The target is a plasmid stabilization protein from Flavobacteriales, and the binder was a 126-residue nanobody. Every structure and binding outcome described here was computed, not measured.

Target sequence: MKFKVLADPRVQLDLQEAMDFLKSRRKGLELRFIADYKNCLRILGTNPFFDVRYNEIRCLPLQVFKYLIRFKVDEENKTVIVITVISTYRDPKTSWLQK

Starting nanobody: QVQLVESGGGLVQAGGSLRLSCAASGRTSSYRDMGWFRQAQGKEREFVATISPGGSYTYYTNSVKGRFTISRDDATNTVYLQMNSLKPEDTAIYYCAAERSLFTVDPDNLDRYAYWGQGTQVTVSS

Modelled complex:
């Protein structure tokens, strides 16, 4: 079963902020970050049925970087909708509240 | 906004090797998945290999695994396909491609790629 993976327009801002931060830490980290993110999208496209955390929202952590993909699954239309991409480092208290 | 120019094609005998190069331009080209596709006469264009930004992930169609190697040099915005142990069945026009979106994934490989080079002919004789 294959799913198309779309993103809320605000995700572009989330990703750009992460990439700018990582590039400022070390040149090349932003490339590894976007690759980690896209690999996770490919996983979602193949099987997005990770546990629902809260109100139809599911989470998938990146494999290398301390970021979380929050998304919903529209089974009828075979679509994954990425809602946000957030750093657990920036605000670890609110990541516990992300349901 | 991404331009791609392939080179390195030619005529080679079965068992031989070729290295294809793809020069990419455009501000965001280093952030895109890049790939090689091929189209034999009378057939549909098919996926050969793709490589992620920074080279972290590579993917190959089964018929080329172990014989072809995709690589990229982000400093020069160049993608390579090293083709070893070539077979007559590898004869095709080879196209370099760049991913349409930085942030989404389409399940159809051809739909994921929006930027294409003109192609370079590879001919493998027996």
């Amino acid at each position: 079963m294959k799913f198309k993976v779309l993103a809320d327009p605000r995700v572009q801002l989330d990703l750009q902020e992460a990439m700018d931060f990582l590039k400022s830490r070390r040149k090349g980290l932003e490339l590894r970050f976007i690759a980690d993110y896209k690999n996770c999208l490919r996983i979602l496209g193949t099987n997005p049925f990770f546990d629902v955390r809260y109100n139809e929202i599911r989470c998938l952590p990146l494999q290398v970087f301390k970021y979380l993909i929050r998304f919903k699954v529209d089974e009828e239309n075979k679509t994954v909708i990425v809602i946000t991409v957030i750093s657990t480092y920036r605000d670890p208290k609110t990541s516990w509240l992300q349901k | 906004q991404v331009q791609l120019v392939e080179s390195g094609g030619g005529l080679v005998q079965a068992g031989g090797s070729l290295r294809l190069s793809c020069a990419a331009s455009g501000r965001t080209s280093s952030y895109r998945d890049m790939g090689w596709f091929r189209q034999a006469q009378g057939k549909e264009r098919e996926f050969v290999a793709t490589i992620s930004p920074g080279g972290s992930y590579t993917y190959y169609t089964n018929s080329v695994k172990g014989r072809f190697t995709i690589s990229r040099d982000d400093a020069t915005n160049t993608v390579y396909l090293q083709m070893n142990s070539l077979k007559p069945e590898d004869t095709a026009i080879y196209y370099c491609a760049a991913e349409r979106s930085l942030f989404t994934v389409d399940p159809d490989n051809l739909d994921r790629y929006a930027y294409w080079g003109q192609g370079t002919q590879v001919t493998v004789s027996s």

The site combined a helical face, including target Leu31, Ile34, Lys38, Leu41 and Arg42, with a strand from Lys4 to Ala7 and the loop before it. Numbering is sequential along each chain and follows no antibody scheme.

Initially, binder Tyr31 in CDR1 and Pro53, Tyr57 and Tyr59 in CDR2 lay against the helices. CDR3 reached the strand, where binder Val105 made a backbone hydrogen bond with target Val5. Binder Asp33, Glu99 and Asp106 formed salt bridges with target Arg42, Lys38 and Lys4, respectively.

## An isomer at position 102

Let's talk about L102I, which left predicted binding about the same. In CDR3, Leu102 had only grazed target Ile34 and Lys38, whereas isoleucine settled against Ile34. That small adjustment apparently counted for little, and the starting design stayed.

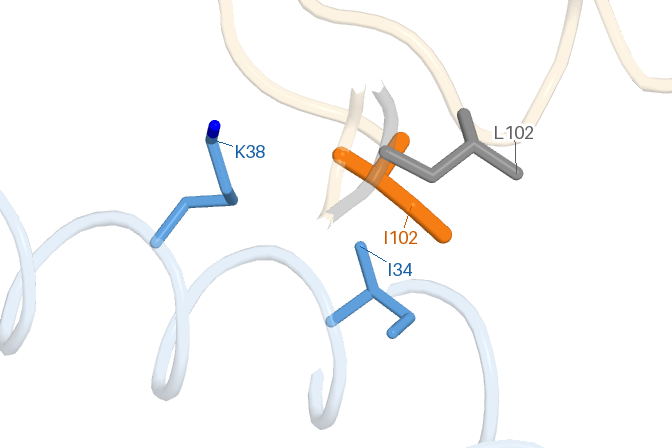
L102I beside target Ile34 and Lys38, with the old side chain gray, the new one orange and target residues blue. Each close-up shows one of several predicted models, with close polar atoms joined by dashes; only those that persist from model to model count as bonds in the text.

## Hydrophobic changes in two loops

G54L+L102I+V105W was, in summary, a predicted improvement. Gly54 had barely reached target Leu31, but leucine covered Leu31, Arg32 and Ala35. Trp105 kept valine's backbone bond to target Val5 and its contact with Leu41, while extending to Lys2, Arg42 and Gly45. Ile102 made a backbone hydrogen bond to target Lys38.

The added packing probably outweighed the loss of binder Asp33's bridge to target Arg42, though no single change can take the credit. All three were carried forward.

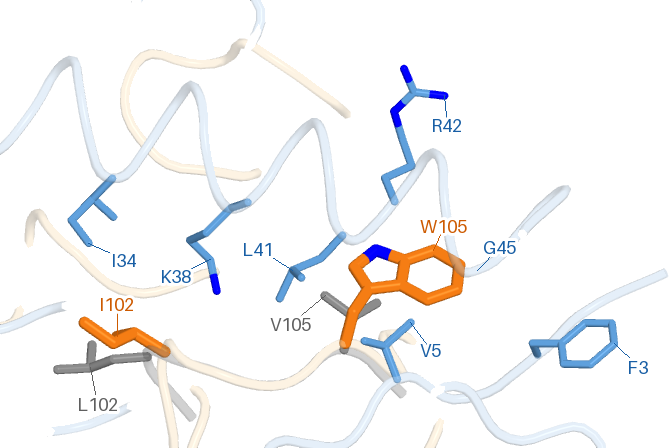
V105W and L102I with target Phe3, Val5, Ile34, Lys38, Leu41, Arg42 and Gly45.

## Two histidines and an arginine

Variant Y31H+S56R+Y57H lost predicted affinity relative to the best design so far. Tyr31 had rested on target Met19, Glu30 and Leu31 and hydrogen-bonded to Glu30, while the shorter histidine hardly reached the surface. Arg56 leaned on target Ala35 and His57 bonded to Asn39 and Arg42, apparently without compensating. The set was dropped.

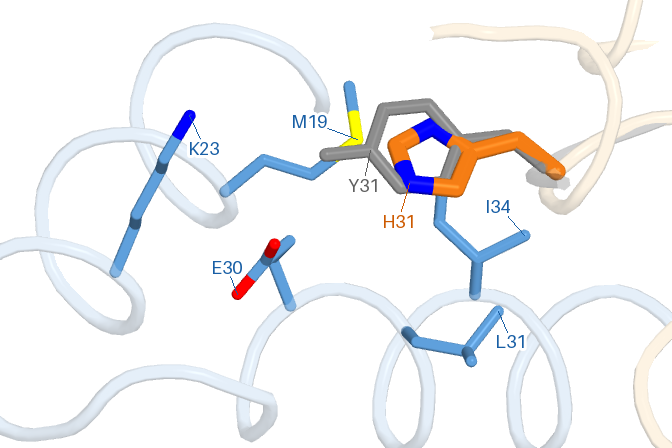
Y31H near target Met19, Lys23, Glu30, Leu31 and Ile34.

## Positions 56, 102 and 104

When introduced together, S56I+I102R+T104Q severely impaired predicted binding and were discarded. Previously, Ser56 had skimmed target Ala35 and Asn39, Ile102 had bonded to Lys38, and Thr104 had touched Leu6. The variant could not be placed reliably, so there were no new contacts to interpret.

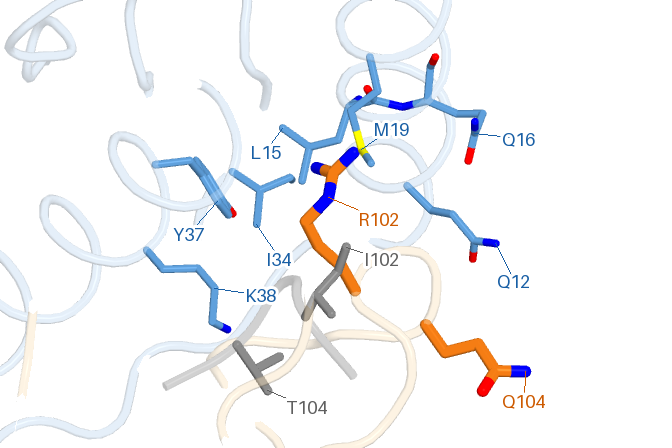
I102R and T104Q, laid onto the earlier design's pose, near target Leu15, Met19, Ile34, Tyr37 and Lys38.

## A lysine in CDR3

Next consider N109K, which helped predicted binding greatly and was kept. Asn109 had no stable contact, and the lysine sat near target Lys2, where like charges should repel. Its own contacts therefore do not explain the gain. The effect may have been indirect: binder Asp106 regained its bridge to target Lys4, while Pro107 met target Lys2 and Asp74 met target Leu31.

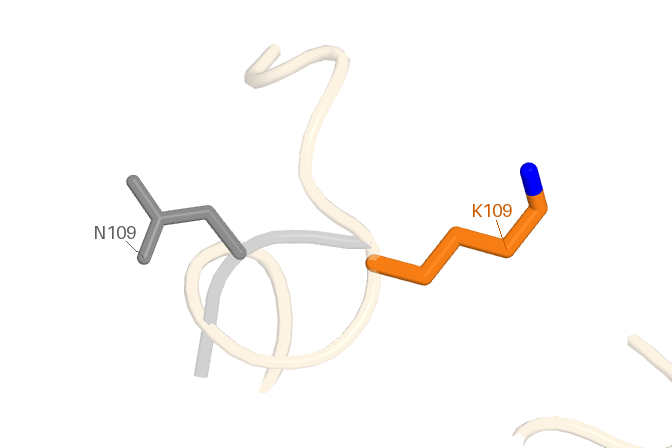
N109K, with no target residue close enough to draw.

## A serine at position 111

The summary for D111S was a neutral change in predicted binding. Neither side chain engaged the target steadily from this CDR3 position, and the change was not adopted at this point.

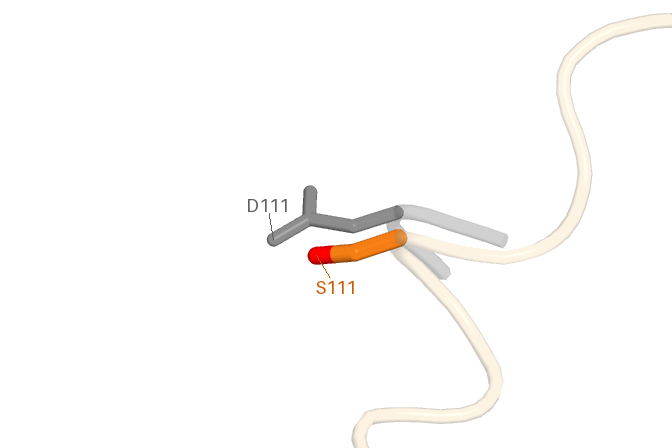
D111S, with no target residue within drawing range.

## One change in each loop

Variant S30W+Y57D+P107L showed a large loss in computed affinity and was set aside. Ser30 had brushed target Leu31, Tyr57 had lain against Arg42, and Pro107 had covered Lys2, Phe3 and Lys4. No dependable pose emerged, leaving the cause unresolved.

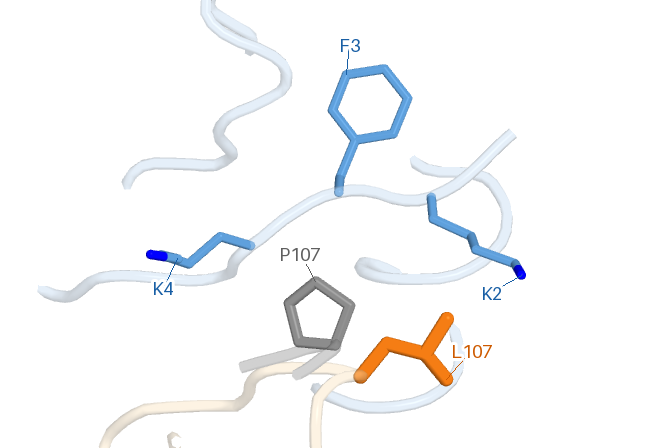
P107L with target Lys2, Phe3 and Lys4.

## Positions 31, 32 and 57

Placed in this binder, Y31W+R32L+Y57F sharply impaired modelled binding and was rejected. Trp31 touched target Met19 and Ile34 but lacked tyrosine's Glu30 hydrogen bond and Leu31 contact. Binder position 32 lost a marginal contact with target Lys38, while Phe57 stayed on Arg42. Binder Phe103 also lost its backbone bond to target Tyr37, so missing hydrogen bonds may have contributed.

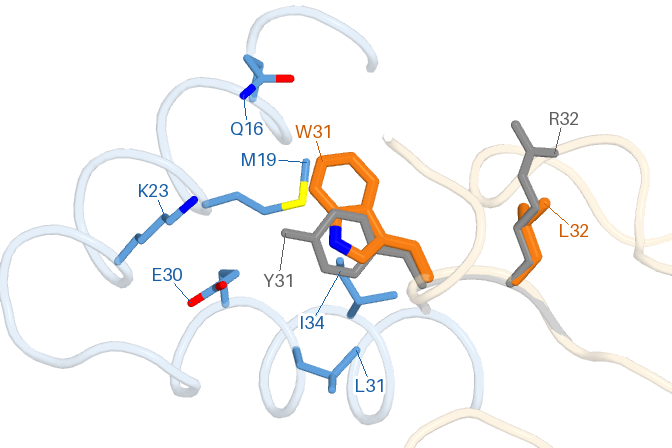
Y31W and R32L near target Met19, Glu30, Leu31 and Ile34.

## Across CDR1 and CDR2

Let's turn to S30I+R32Y+L54I+Y57H, which hurt predicted binding badly and was not kept. Ile30 reached target Leu31, Tyr32 found no steady partner, and Ile54 preserved leucine's contacts. His57, however, left target Arg42 and only grazed Asn39, and binder Ile102 came off target Ile34. That lost packing is a plausible cause.

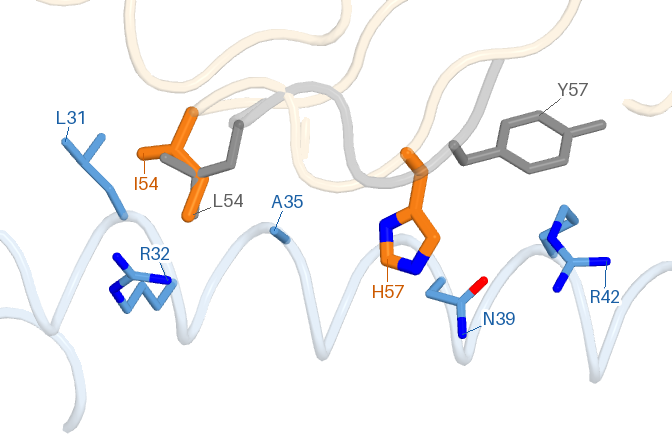
L54I and Y57H with target Leu31, Arg32, Ala35, Asn39 and Arg42.

## Position 54 with CDR3

In summary, L54D+W105V+P107I+D111N was a major predicted setback and was dropped. Asp54 scarcely touched target Leu31, a poor partner for a charge. Val105 retained only target Leu41 from tryptophan's broad footprint and lost the Val5 backbone bond. Ile107 gave up most of proline's packing, and position 111 remained out of contact. Both ends of the interface seem to have loosened.

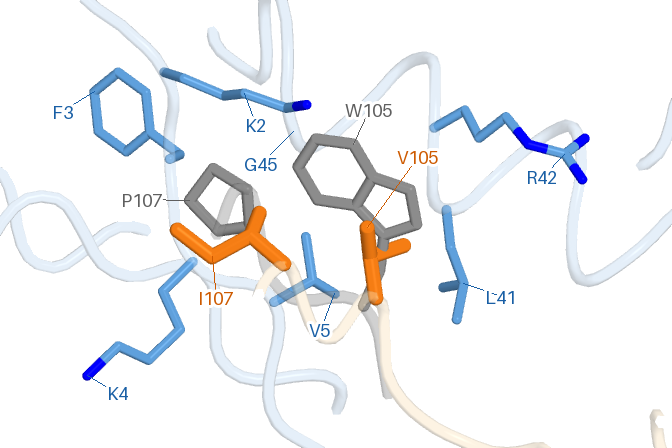
W105V and P107I with target Lys2 through Val5, Leu41, Arg42 and Gly45.

## Positions 54, 57 and 99

Variant L54E+Y57W+E99Y, modelled against the target, showed a large loss in affinity. Glu54 still lay on target Leu31 and Arg32, and Trp57 added contacts with Lys38 and Asn39. Tyr99, though, could not replace Glu99's salt bridge to target Lys38. Losing that pair while putting a charge beside target Leu31 may explain the result, and none of the changes was retained.

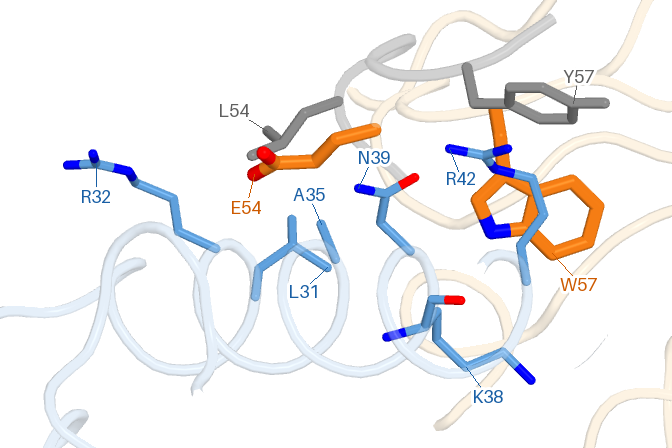
L54E and Y57W with target Leu31, Arg32, Ala35, Lys38, Asn39 and Arg42.

## Smaller side chains

Once introduced, S29A+S52G+D111S+R112Q improved predicted binding, giving a new best design so far. None of these positions touched the target steadily before or after. Elsewhere, binder Pro53 and Leu54 closed onto target Ala35 and Ser56 bonded to its backbone, although the Asp106 bridge to target Lys4 was lost. Gly52 may have let CDR2 settle differently, but it was never tested alone.

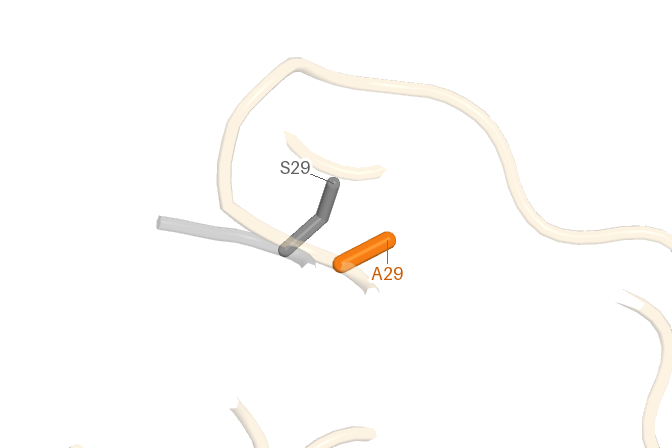
S29A, with no target residue near enough to show.

## CDR2 with position 101

Now take P53D+Y57V+Y59W+S101E, which greatly hurt predicted binding and was discarded. Asp53 traded proline's packing on target Ala35 and Lys38 for a bridge to Arg42. Val57 kept target Arg42 but lost Lys38 and Asn39, Trp59 moved from Thr46 to Met1 and Lys2, and Glu101 had no steady partner. The new charge pair apparently could not offset a displaced CDR2.

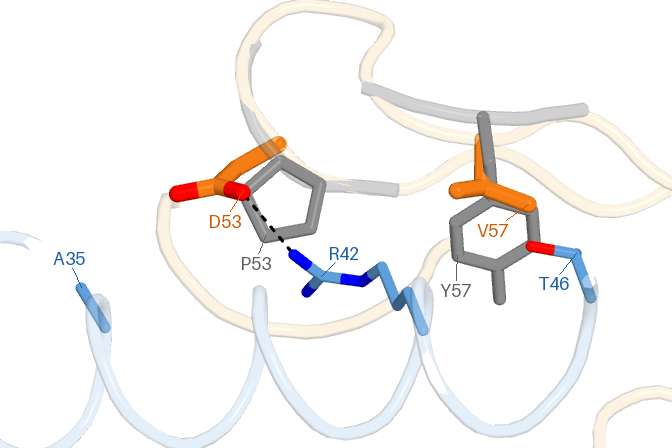
P53D and Y57V near target Ala35, Arg42 and Thr46, with the old binder laid onto the new pose.

## A histidine at position 33

The verdict on D33H was a predicted setback, so Asp33 stayed. This CDR1 aspartate had formed a salt bridge with target Lys38, whereas histidine merely rested against it. Hydrogen bonds from binder Tyr31 and Ser56 disappeared too. As a lone change, it suggests that the negative charge mattered.

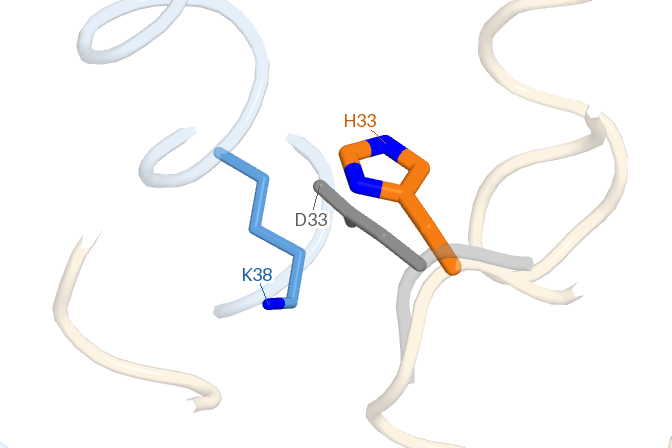
D33H beside target Lys38.

## A serine at position 103

Variant F103S showed essentially no change in computed affinity and was not adopted. Serine gave up the ring's packing on target Gln12 and Leu15 but preserved the backbone hydrogen bond to Tyr37. The ring apparently contributed little.

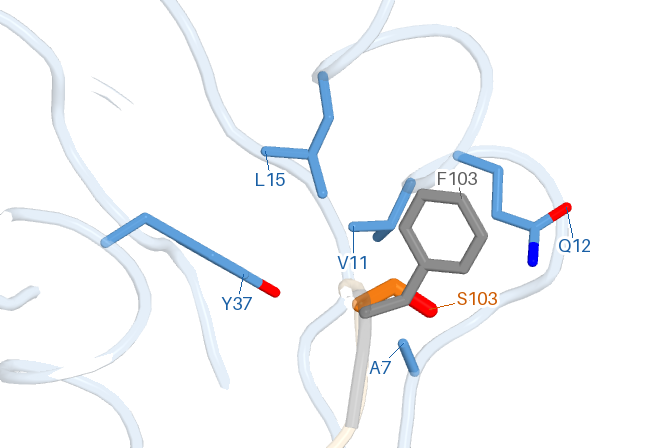
F103S with target Ala7, Val11, Gln12, Leu15 and Tyr37.

## A threonine at position 103

Introduced at the same spot, F103T had no appreciable effect on predicted binding. Threonine kept phenylalanine's contacts, including the backbone bond, and added target Val11. Packing here again seemed to matter little, and Phe103 remained.

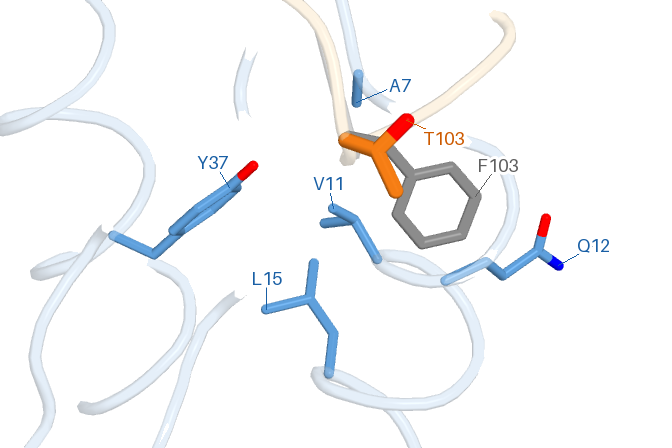
F103T with target Ala7, Val11, Gln12, Leu15 and Tyr37.

## Positions 31, 57 and 106

Let's look at Y31H+Y57F+D106E, which hurt predicted binding and was dropped. His31 held target Ile34 but lost Leu31 and the Glu30 hydrogen bond. Phe57 lost target Asn39, and Glu106 stayed against target Lys4 without aspartate's bridge to Lys2. Each change shed an interaction, so the cost may have been shared.

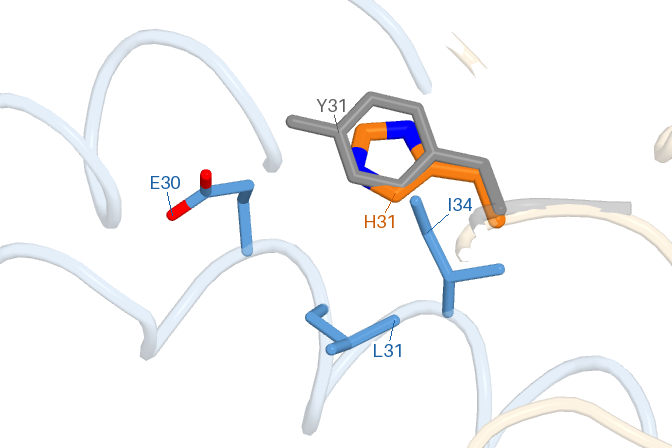
Y31H beside target Glu30, Leu31 and Ile34.

## Positions 31, 33, 59 and 103

Y31N+D33L+Y59D+F103I amounted to a predicted setback and was not kept. Asn31 lost the bond to target Glu30, Leu33 lost the bridge to Lys38, and Asp59 left Thr46. Ile103 added packing on target Ala7 and Val11, seemingly too little to compensate.

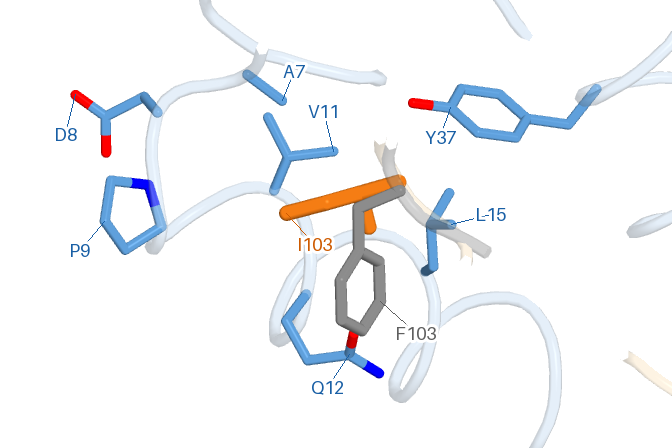
F103I among target Ala7, Val11, Gln12, Leu15 and Tyr37.

## Neighbors in CDR3

Variant F103I+T104I+W105E showed a large loss in predicted affinity and was rejected. Ile103 again broadened its packing, while Ile104 stayed on target Leu6 but lost a backbone bond to Lys38. Glu105 kept target Val5 and Leu41 but no longer reached Lys2, Arg42 or Gly45. Despite those basic neighbors, an acid appeared a poor substitute for the broad indole ring.

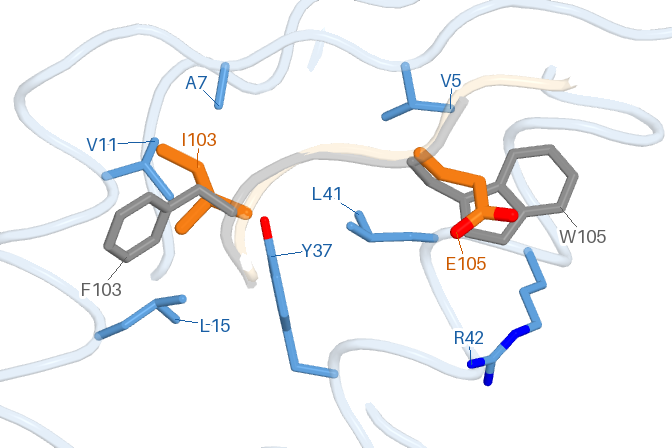
W105E and F103I with target Val5, Ala7, Val11, Leu15, Tyr37, Leu41 and Arg42.

## What this target wants

The best design overall carried S29A+S52G+G54L+L102I+V105W+N109K+D111S+R112Q. It was predicted to bind far better than the start, with a confidently modelled interface.

Final sequence: QVQLVESGGGLVQAGGSLRLSCAASGRTASYRDMGWFRQAQGKEREFVATIGPLGSYTYYTNSVKGRFTISRDDATNTVYLQMNSLKPEDTAIYYCAAERSIFTWDPDKLSQYAYWGQGTQVTVSS

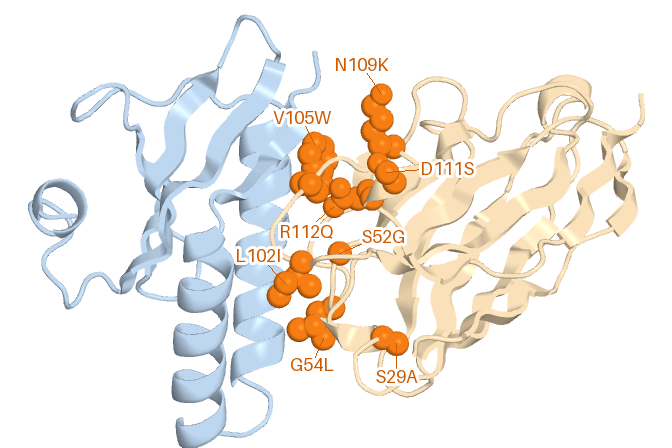
The final complex, with the target pale blue, the binder pale orange and side chains that differ from the start as orange spheres.

The predictions favored hydrophobic packing at both ends of the site: binder Leu54 over target Leu31, Arg32 and Ala35, and binder Trp105 over target Leu41, Arg42 and Gly45, with its backbone bonded to Val5. They also favored tyrosine at binder position 31, reaching target Glu30, and at 57, lying along target Lys38, Asn39 and Arg42. These preferences were inferred from combined changes.

Acidic side chains suited the target's lysines, with binder Asp33 and Glu99 at Lys38, and Asp106 and Asp108 at Lys2. Of these, only Asp33 was tested alone. Binder Lys109 gave a large predicted gain without an obvious contact to explain it, and position 103 tolerated small polar residues with its backbone bond intact.

On the same predictions, a designer should avoid replacing binder Tyr31, removing the acids facing target Lys38, putting charge at binder positions 54 or 105, or shrinking Trp105.